Q: What are the two sequences?

A: The target is a bacterial AsnC family transcriptional regulator, possibly just one domain of it: MSLSLDEIDLQILSLKQADASVSNADLARQIGMAPSAALERVKKLEQKGVIQQYTARLSADLLGLRLLAFIFIKSSEGLGNATVAKQLAKIPDVLELHHIAGDDCYLVKVRASDPQSLIRLMREKMGKIRGILSTKTTIVLETLKETNQLPVPGTL

The starting design is a 66-residue minibinder with three helices: SMRLTEVEREIDRIARAYRDLLVAFMAAQGAGDRAGMRRAADGVSAIDNMDLENLYEERERLLAQQ

Structure prediction before any mutation:
Amino acid sequence: MSLSLDEIDLQILSLKQADASVSNADLARQIGMAPSAALERVKKLEQKGVIQQYTARLSADLLGLRLLAFIFIKSSEGLGNATVAKQLAKIPDVLELHHIAGDDCYLVKVRASDPQSLIRLMREKMGKIRGILSTKTTIVLETLKETNQLPVPGTL
Amino acid sequence: SMRLTEVEREIDRIARAYRDLLVAFMAAQGAGDRAGMRRAADGVSAIDNMDLENLYEERERLLAQQ
């Protein structure tokens, strides 16, 4: 699907990503449009899937999820067979799952509140998946930057 | 059963060592002890690279025989 975004669309995306709670009136004023025209533009971006959803960003530290780890998972599966990946994707504690370049490796991001929770995830949820040949866990010492915001082209 | 049981037991023993390192990591984190955090995290990596990889491969081999 080829999607053409004009300058106004990019401004809307930047504003909505910075503060999704911006009122339609304020949004329209900032982009120089009538409120009805701004609303139509936003709805089109939503309908086309450029804006996928609106969510709240939560503090893992304040929720007590103080362990952050990345787990590299080697599987016996070849390309095109994703049985291990499908099972990993169903685990709620798995926040990201990527098939990365290399020897059939998956990279998962997990958070846990305590050591027992992380061990249970690894032993009882991940460790029972047939086809896992190895895991390598890297514990994050400190998060220096973490964002889901995308750089919107041609805007500041 | 007997050999698979032995592999599962060893994985459990290593999981306990893993847990002890995570406890040490979080204690160091709470104390602001950056060197202690590093040592515990490196200990986790050492287990992953040496002990656990061989055990997971052996478990898969034994399960495939069933």
């Amino acid at each position: 699907m080829s999607l053409s975004l004009d300058e106004i669309d990019l401004q809307i995306l930047s504003l909505k990503q910075a503060d999704a709670s911006v009122s339609n009136a304020d949004l329209a004023r900032q982009i120089g449009m009538a409120p009805s025209a701004a609303l139509e533009r936003v709805k089109k971006l939503e309908q086309k899937g450029v804006i996928q959803q609106y969510t709240a960003r939560l503090s893992a530290d304040l929720l007590g999820l103080r362990l952050l780890a990345f787990i590299f998972i080697k599987s016996s599966e070849g390309l095109g067979n994703a049985t291990v990946a499908k099972q990993l994707a169903k685990i709620p504690d798995v926040l990201e799952l990527h098939h990365i370049a290399g020897d059939d490796c998956y990279l998962v991001k997990v958070r846990a509140s305590d050591p027992q929770s992380l061990i249970r995830l690894m032993r009882e949820k991940m460790g029972k998946i047939r086809g896992i040949l190895s895991t390598k866990t890297t514990i994050v010492l400190e998060t220096l930057k973490e964002t889901n915001q995308l750089p919107v082209p041609g805007t500041l | 059963s007997m050999r698979l049981t032995e592999v599962e037991r060893e994985i459990d023993r290593i999981a306990r060592a893993y847990r002890d390192l995570l406890v040490a990591f979080m204690a160091a984190q709470g104390a602001g002890d950056r060197a202690g955090m590093r040592r515990a995290a490196d200990g986790v990596s050492a287990i992953d690279n040496m002990d656990l990889e061989n055990l997971y491969e052996e478990r898969e081999r034994l399960l495939a025989q069933q």

Q: Where does the binder sit?

A: Its first helix lies against the target's helical residues Pro115, Leu118, Ile119, Met122 and Arg123, and reaches across to Leu67 and Ile139. Its second helix and the following loop run along the target strand around Thr137, out to Leu141 and Glu142. Its third helix meets the target from Gly127 to Ser134. All structures and binding outcomes here are computational estimates, and none has been measured.

Q: The binder's Arg59, in the third helix, hydrogen-bonds to the backbone of the target's Gly127 and sits near the like charge of Arg123. What does R59A do?

A: It is predicted to diminish binding. Ala59 makes no lasting contact, and although binder Arg19 and Ser45 gain contacts, Ile11, Ala15 and Glu57 lose theirs. The hydrogen bond may be worth more than the repulsion costs. The starting design remains the parent sequence, the best so far and the basis for each new variant.

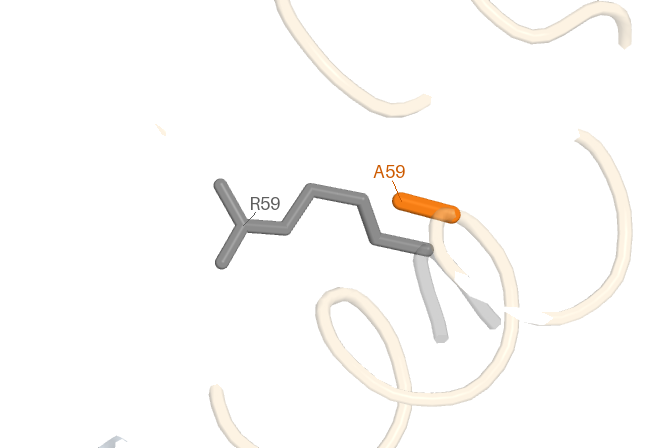
R59A, with the old binder laid onto the new pose and no target residue near enough to draw; close-ups show old side chains in gray, new ones in orange and target residues in blue. Throughout, dashed lines are the polar contacts of just the one model drawn; the text follows the consensus of the predictions, so the two can differ.

Q: What about R19D with V44L? Binder Arg19 grazes the target's Pro115, Gln116 and Ile119, while Val44 rests on Thr137.

A: The pair is computed to be strongly unfavorable and is dropped. The model cannot place this variant with confidence. A carboxylate beside a nonpolar patch or a longer side chain against the strand could be responsible, but the two cannot be separated.

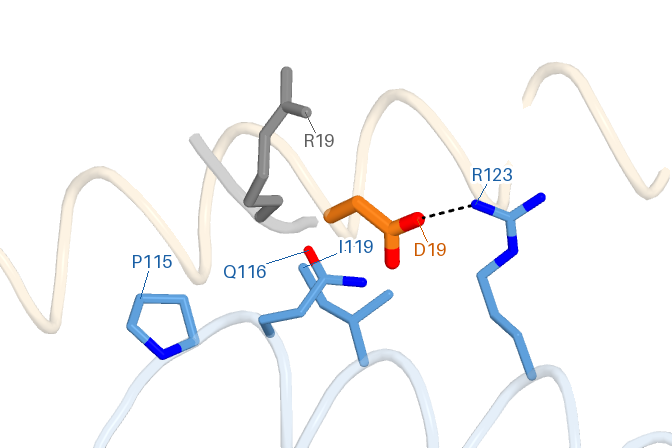
R19D beside target Pro115, Gln116, Ile119 and Arg123.

Q: In the binder's first helix, Leu22 contacts target Pro115, Leu118, Ile119 and Ile139, and Phe25 contacts Leu67, Ile139 and Leu141. How do L22W and F25D fare together?

A: This variant is far less likely to bind, by the model, and has no reliable pose. Tryptophan may crowd the site, and aspartate would bring a charge among hydrocarbon side chains. Either could suffice, and neither is kept.

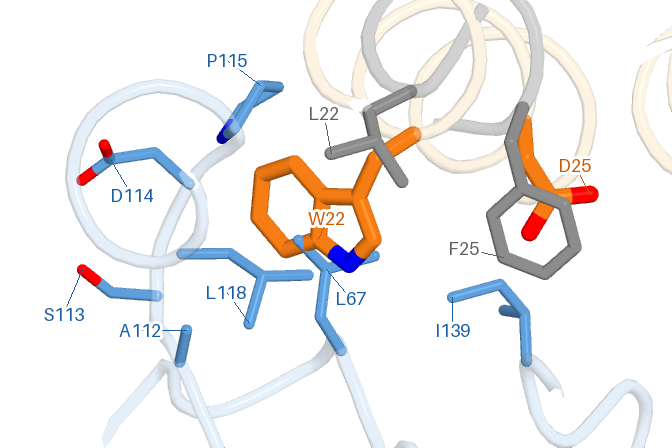
L22W and F25D laid onto the parent's pose, near target Leu67, Pro115, Leu118 and Ile139.

Q: Binder Ala64, near the end of the third helix, only brushes the target's Arg130. What happens with A64Q?

A: It is predicted to be harmless, with no real gain, so the parent sequence stands. Gln64 is just as marginal a contact. Elsewhere, binder Asp48 gains a hydrogen bond to Thr137, while the salt bridge from Glu60 to Arg130 and some contacts near Arg123 disappear. Position 64 seems too peripheral to matter much.

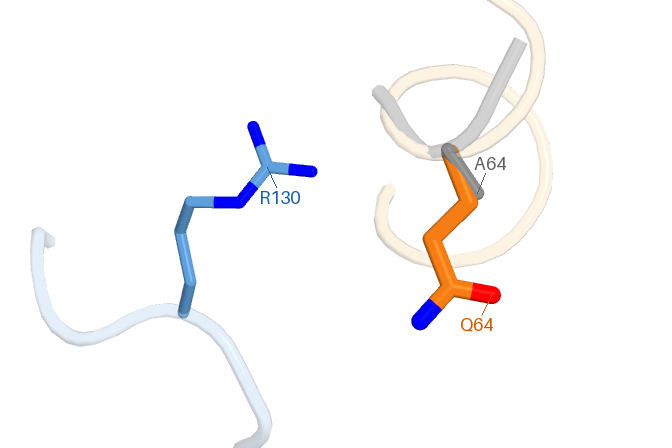
A64Q next to target Arg130.

Q: And F25H alone, replacing the binder ring that lies on target Leu67, Ile139 and Leu141?

A: It is expected to reduce affinity and is not retained. No dependable pose emerges. Histidine is still aromatic but is smaller and more polar, which probably suits these three nonpolar neighbors poorly.

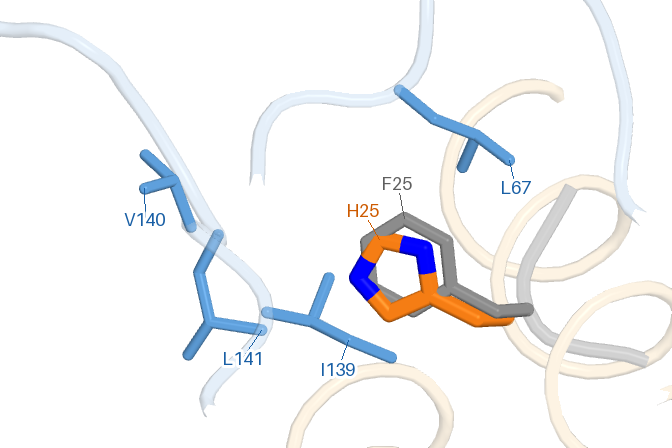
F25H with target Leu67, Ile139, Val140 and Leu141.

Q: Binder Gln29 hardly reaches the target's Arg66, and Tyr56 lies against Ser134. What comes of Q29M with Y56R?

A: Together they are predicted to boost binding greatly, and this becomes the parent sequence. The pose shifts. Met29 now packs against Arg66, and Arg56 against Arg123 despite their like charges. Binder Arg19 gains Ile119, and Ser45 gains Lys136 and a hydrogen bond to the Thr137 backbone, while Ile11, Asp12 and Ala15 leave Arg123. Arginine's long side chain offers packing surface as well as charge, which may explain both new pairings, but neither mutation can be credited alone.

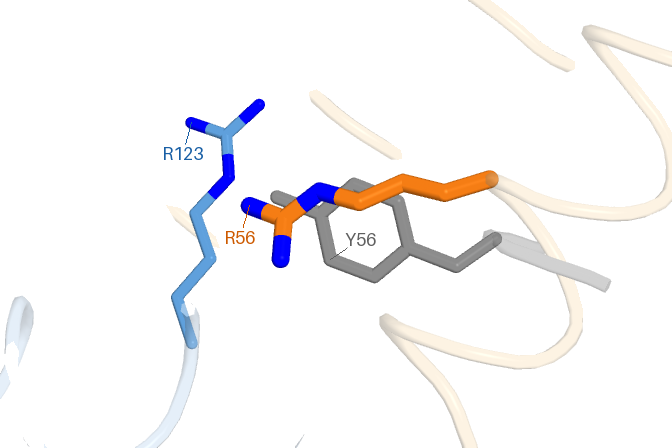
Y56R near target Arg123, with the old binder laid onto the new pose.

Q: In this pose, binder Leu22 contacts target Pro115, Leu118 and Ile119, and Ser45 has its Lys136 contact and its bond to Thr137. What about L22F with S45N?

A: The combination is predicted to be very harmful and is discarded. Its placement is uncertain, so the cause is a guess: the ring may not fit where leucine does, or asparagine may be too large for serine's place against the strand.

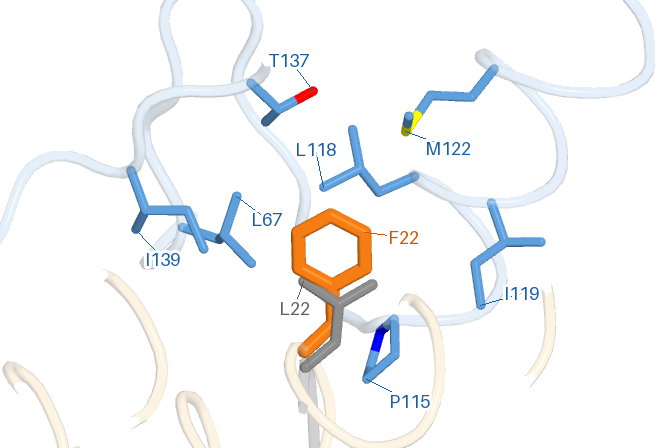
L22F among target Leu67, Pro115, Leu118, Ile119, Met122, Thr137 and Ile139.

Q: What does R19Y do, given that binder Arg19 now leans on the target's Ile119?

A: Predicted binding is essentially unchanged, and Arg19 stays. Tyr19 keeps Ile119 and adds Pro115. The ring appears to substitute adequately for arginine's stem, and the extra contact brings no evident benefit.

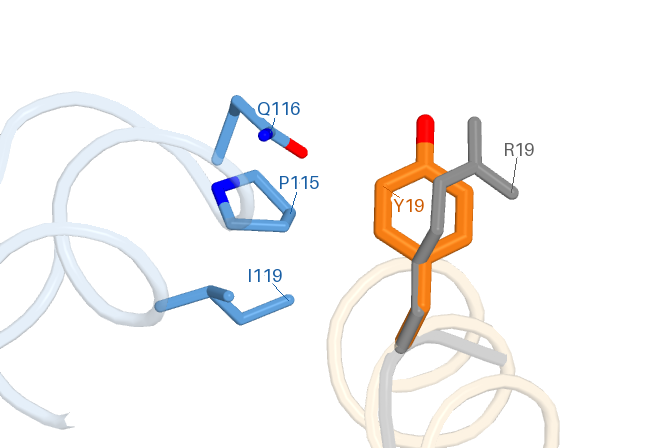
R19Y beside target Pro115, Gln116 and Ile119.

Q: Binder Met29 packs against target Arg66, and Asp48, in the loop, touches Ser134 and hydrogen-bonds to the Thr135 backbone. How does M29Q with D48Y turn out?

A: It is expected to reduce affinity sharply, so the parent sequence is unchanged. Gln29 hydrogen-bonds to Arg66, including its backbone, and Tyr48 trades aspartate's contacts for Lys136. Binder Tyr18 gains Met122 and a bond to Thr137, and Asn49's bonding to Thr135 rearranges. These new bonds apparently fail to replace the methionine packing, the aspartate's hold on the strand, or both.

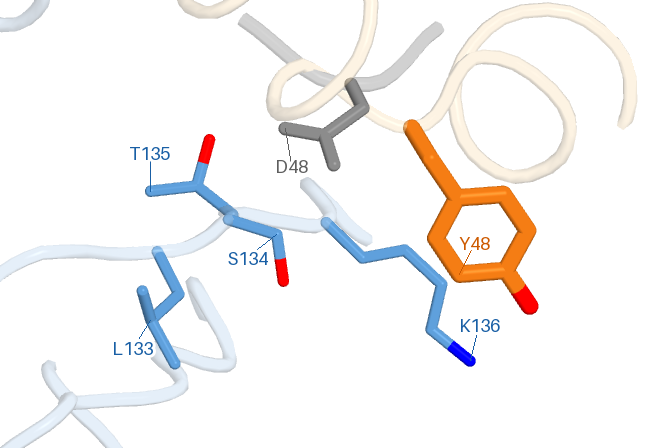
D48Y along target Leu133, Ser134, Thr135 and Lys136.

Q: Binder Ala41, in the second helix, sits just at the edge of contact with target Ile139 and Leu141. What is the effect of A41V?

A: It is computed to be highly unfavorable, and alanine stays. Val41 does pack against both residues, but binder Phe25 loses Leu141. The branched side chain probably intrudes on space that the ring needs, and valine is also a poorer helix former.

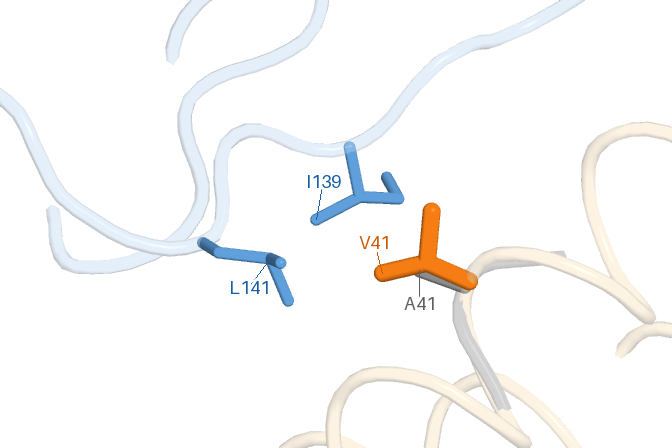
A41V facing target Ile139 and Leu141.

Q: Binder Met37 and Arg38 both rest on the target's Leu141. What about M37W with R38F?

A: By the model, this variant is much less likely to bind, and it is set aside. Trp37 still contacts Leu141, but Phe38 scarcely does. Two rigid rings may fit around the leucine less well than two flexible chains, though this modest contact change does not explain so large a drop.

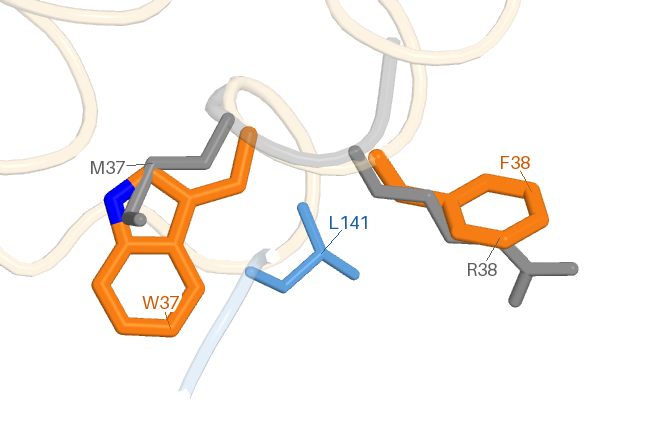
M37W and R38F around target Leu141.

Q: Binder Asn49 opens the third helix, touching target Met122 and making a backbone hydrogen bond with Thr135. What does N49Y do?

A: It is expected to enhance affinity and joins the parent sequence. Tyr49 keeps both interactions and adds packing against Arg123. The larger ring seems to cover more of the target helix without disturbing the link to the strand.

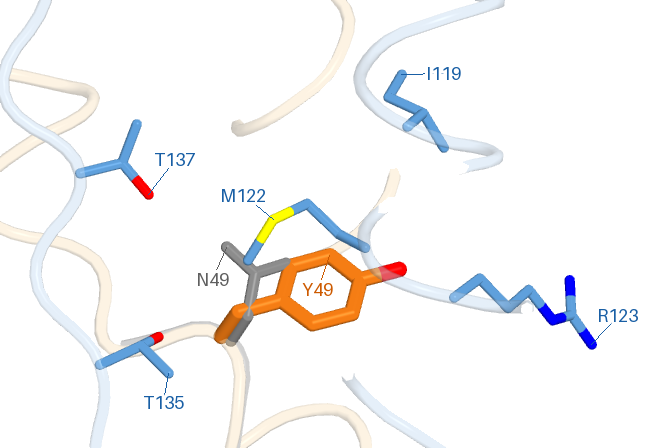
N49Y near target Ile119, Met122, Arg123, Thr135 and Thr137.

Q: How about F25M with R56N? Binder Phe25 spans target Leu67, Ile139 and Leu141, and Arg56 lies against Arg123.

A: The pair is predicted to be harmful and is not adopted. Met25 holds only Ile139, and Asn56 has no consistent partner. Both positions lose packing, and removing the like charge evidently does not make up for that.

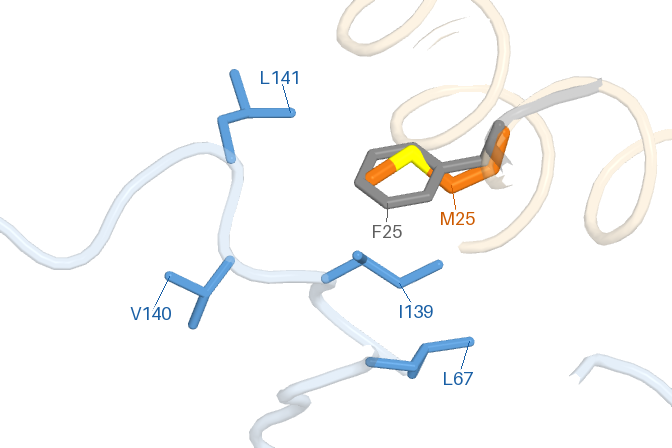
F25M with target Leu67, Ile139, Val140 and Leu141.

Q: Binder Tyr18 contacts target Ile119, and Val44 contacts Thr137 and Ile139. What happens with Y18F and V44I?

A: They are computed to be about neutral together, so the parent sequence stands. Phe18 and Ile44 keep the same partners. This suggests that the hydroxyl at 18 is dispensable and that 44 has room for another carbon in a similarly branched side chain.

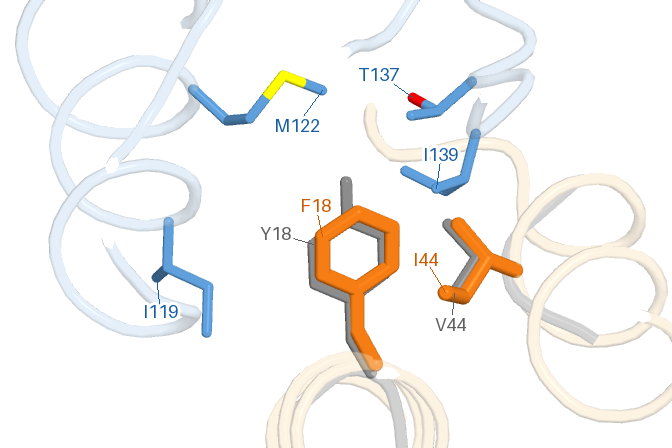
Y18F and V44I against target Ile119, Met122, Thr137 and Ile139.

Q: And D48N, where the binder's aspartate touches target Ser134 and bonds to the Thr135 backbone?

A: It is predicted to be harmless but no improvement, and Asp48 stays. Asn48 preserves both interactions. Binder Tyr18 gains a hydrogen bond to Thr137 as Ser45 loses its own, and Met50 picks up Thr135. Size and hydrogen bonding seem to matter more than charge at 48.

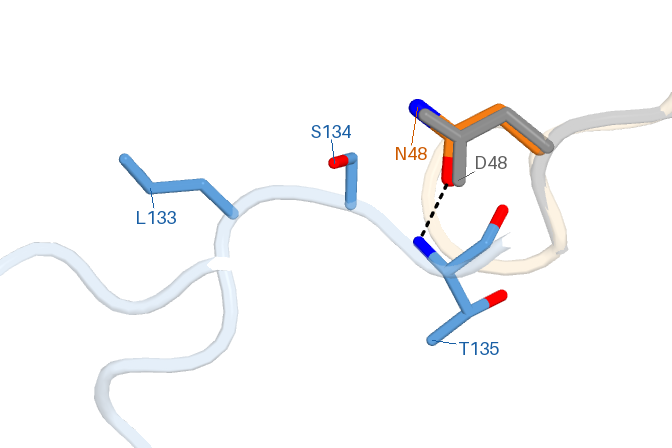
D48N along target Leu133, Ser134 and Thr135.

Q: What of F25L with R56Q, changing the binder's ring on target Leu67, Ile139 and Leu141 and its arginine on Arg123?

A: This is predicted to diminish binding and is not carried forward. Leu25 keeps Leu67 and Ile139 but misses Leu141, and Gln56 finds no stable contact. Binder Ala41 gains Ile139, while Ser45 loses Lys136 and Thr137. Shorter reach is a plausible cause at either position, but as with F25M and R56N, the effects are entangled.

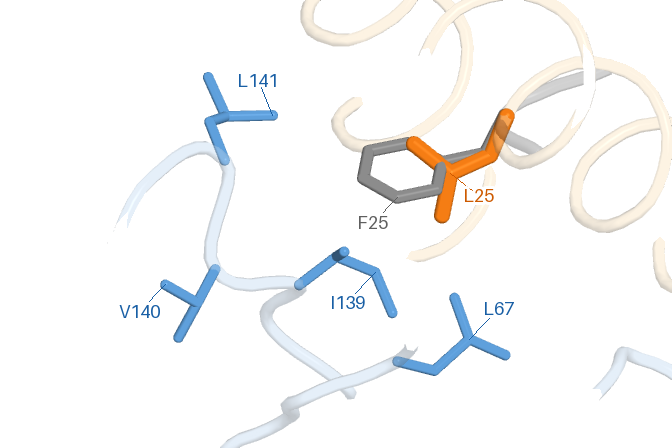
F25L with target Leu67, Ile139, Val140 and Leu141.

Q: Binder Arg38 rests on target Leu141, and Asp48 holds Ser134 and Thr135. How does R38F with D48Q fare?

A: It is computed to be unfavorable, leaving the parent sequence as it is. Phe38 and Gln48 keep those contacts, and binder Met50 gains Thr135. However, Ser45 loses its bond to Thr137, and Tyr49 gives up its Thr135 bond and Arg123 packing for a bond to the Arg123 backbone. The longer glutamine may displace its neighbors, though Phe38 could also contribute.

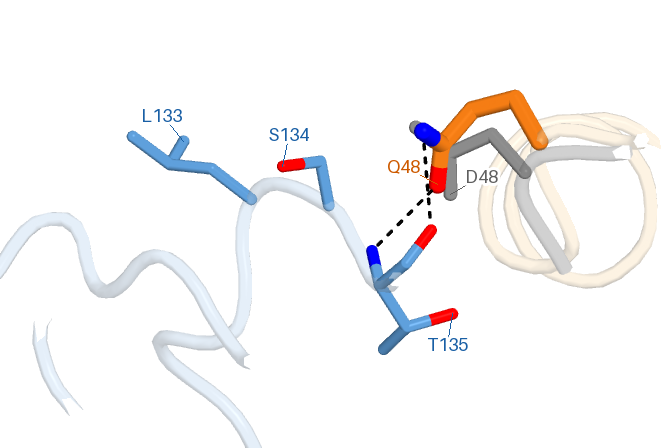
D48Q along target Leu133, Ser134 and Thr135.

Q: Which design comes out best overall?

A: The one carrying Q29M, N49Y and Y56R, which has a confidently predicted interface and is far more likely to bind than the start, by the model: SMRLTEVEREIDRIARAYRDLLVAFMAAMGAGDRAGMRRAADGVSAIDYMDLENLREERERLLAQQ

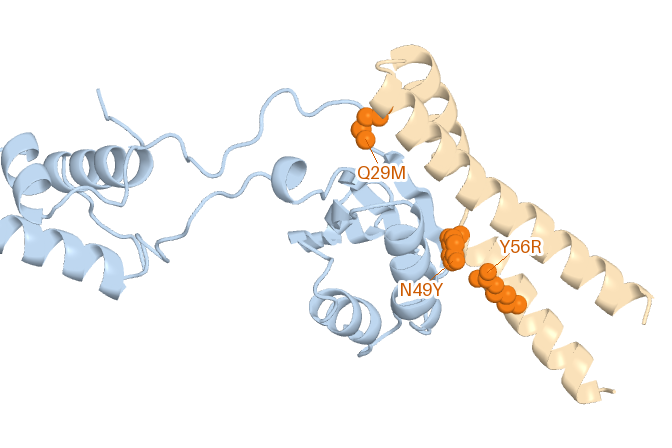
The final complex, with the target in pale blue, the binder in pale orange and side chains that differ from the start as orange spheres.

Q: What does this target want from a binder?

A: The predictions favor a closely fitted nonpolar center: binder Leu22 on target Pro115, Leu118 and Ile119, and Phe25 across Leu67, Ile139 and Leu141, with Val23 and Met26 alongside. Nearby they favor a small Ala41, valine or isoleucine at 44, and the flexible Met37 and Arg38 on Leu141, with Arg34 pairing with Glu142.

Along the target strand, they favor short polar side chains that can bond to its backbone, namely Ser45 and aspartate or asparagine at 48. Tyrosine at 49 covers target Met122 and Arg123. Met29 on Arg66 and Arg56 on Arg123 are favored as a pair, while binder positions 18, 19 and 64 tolerate some change.

The predictions argue against a polar residue at 25 and extra bulk at 41. Less certainly, since these mutations come in pairs, they disfavor rings at 22, 37 and 38, larger side chains at 45 and 48, aspartate at 19, leucine at 44, and losing reach at 25 and 56. An added contact is not reliably a predicted gain, especially when it costs a neighbor its own.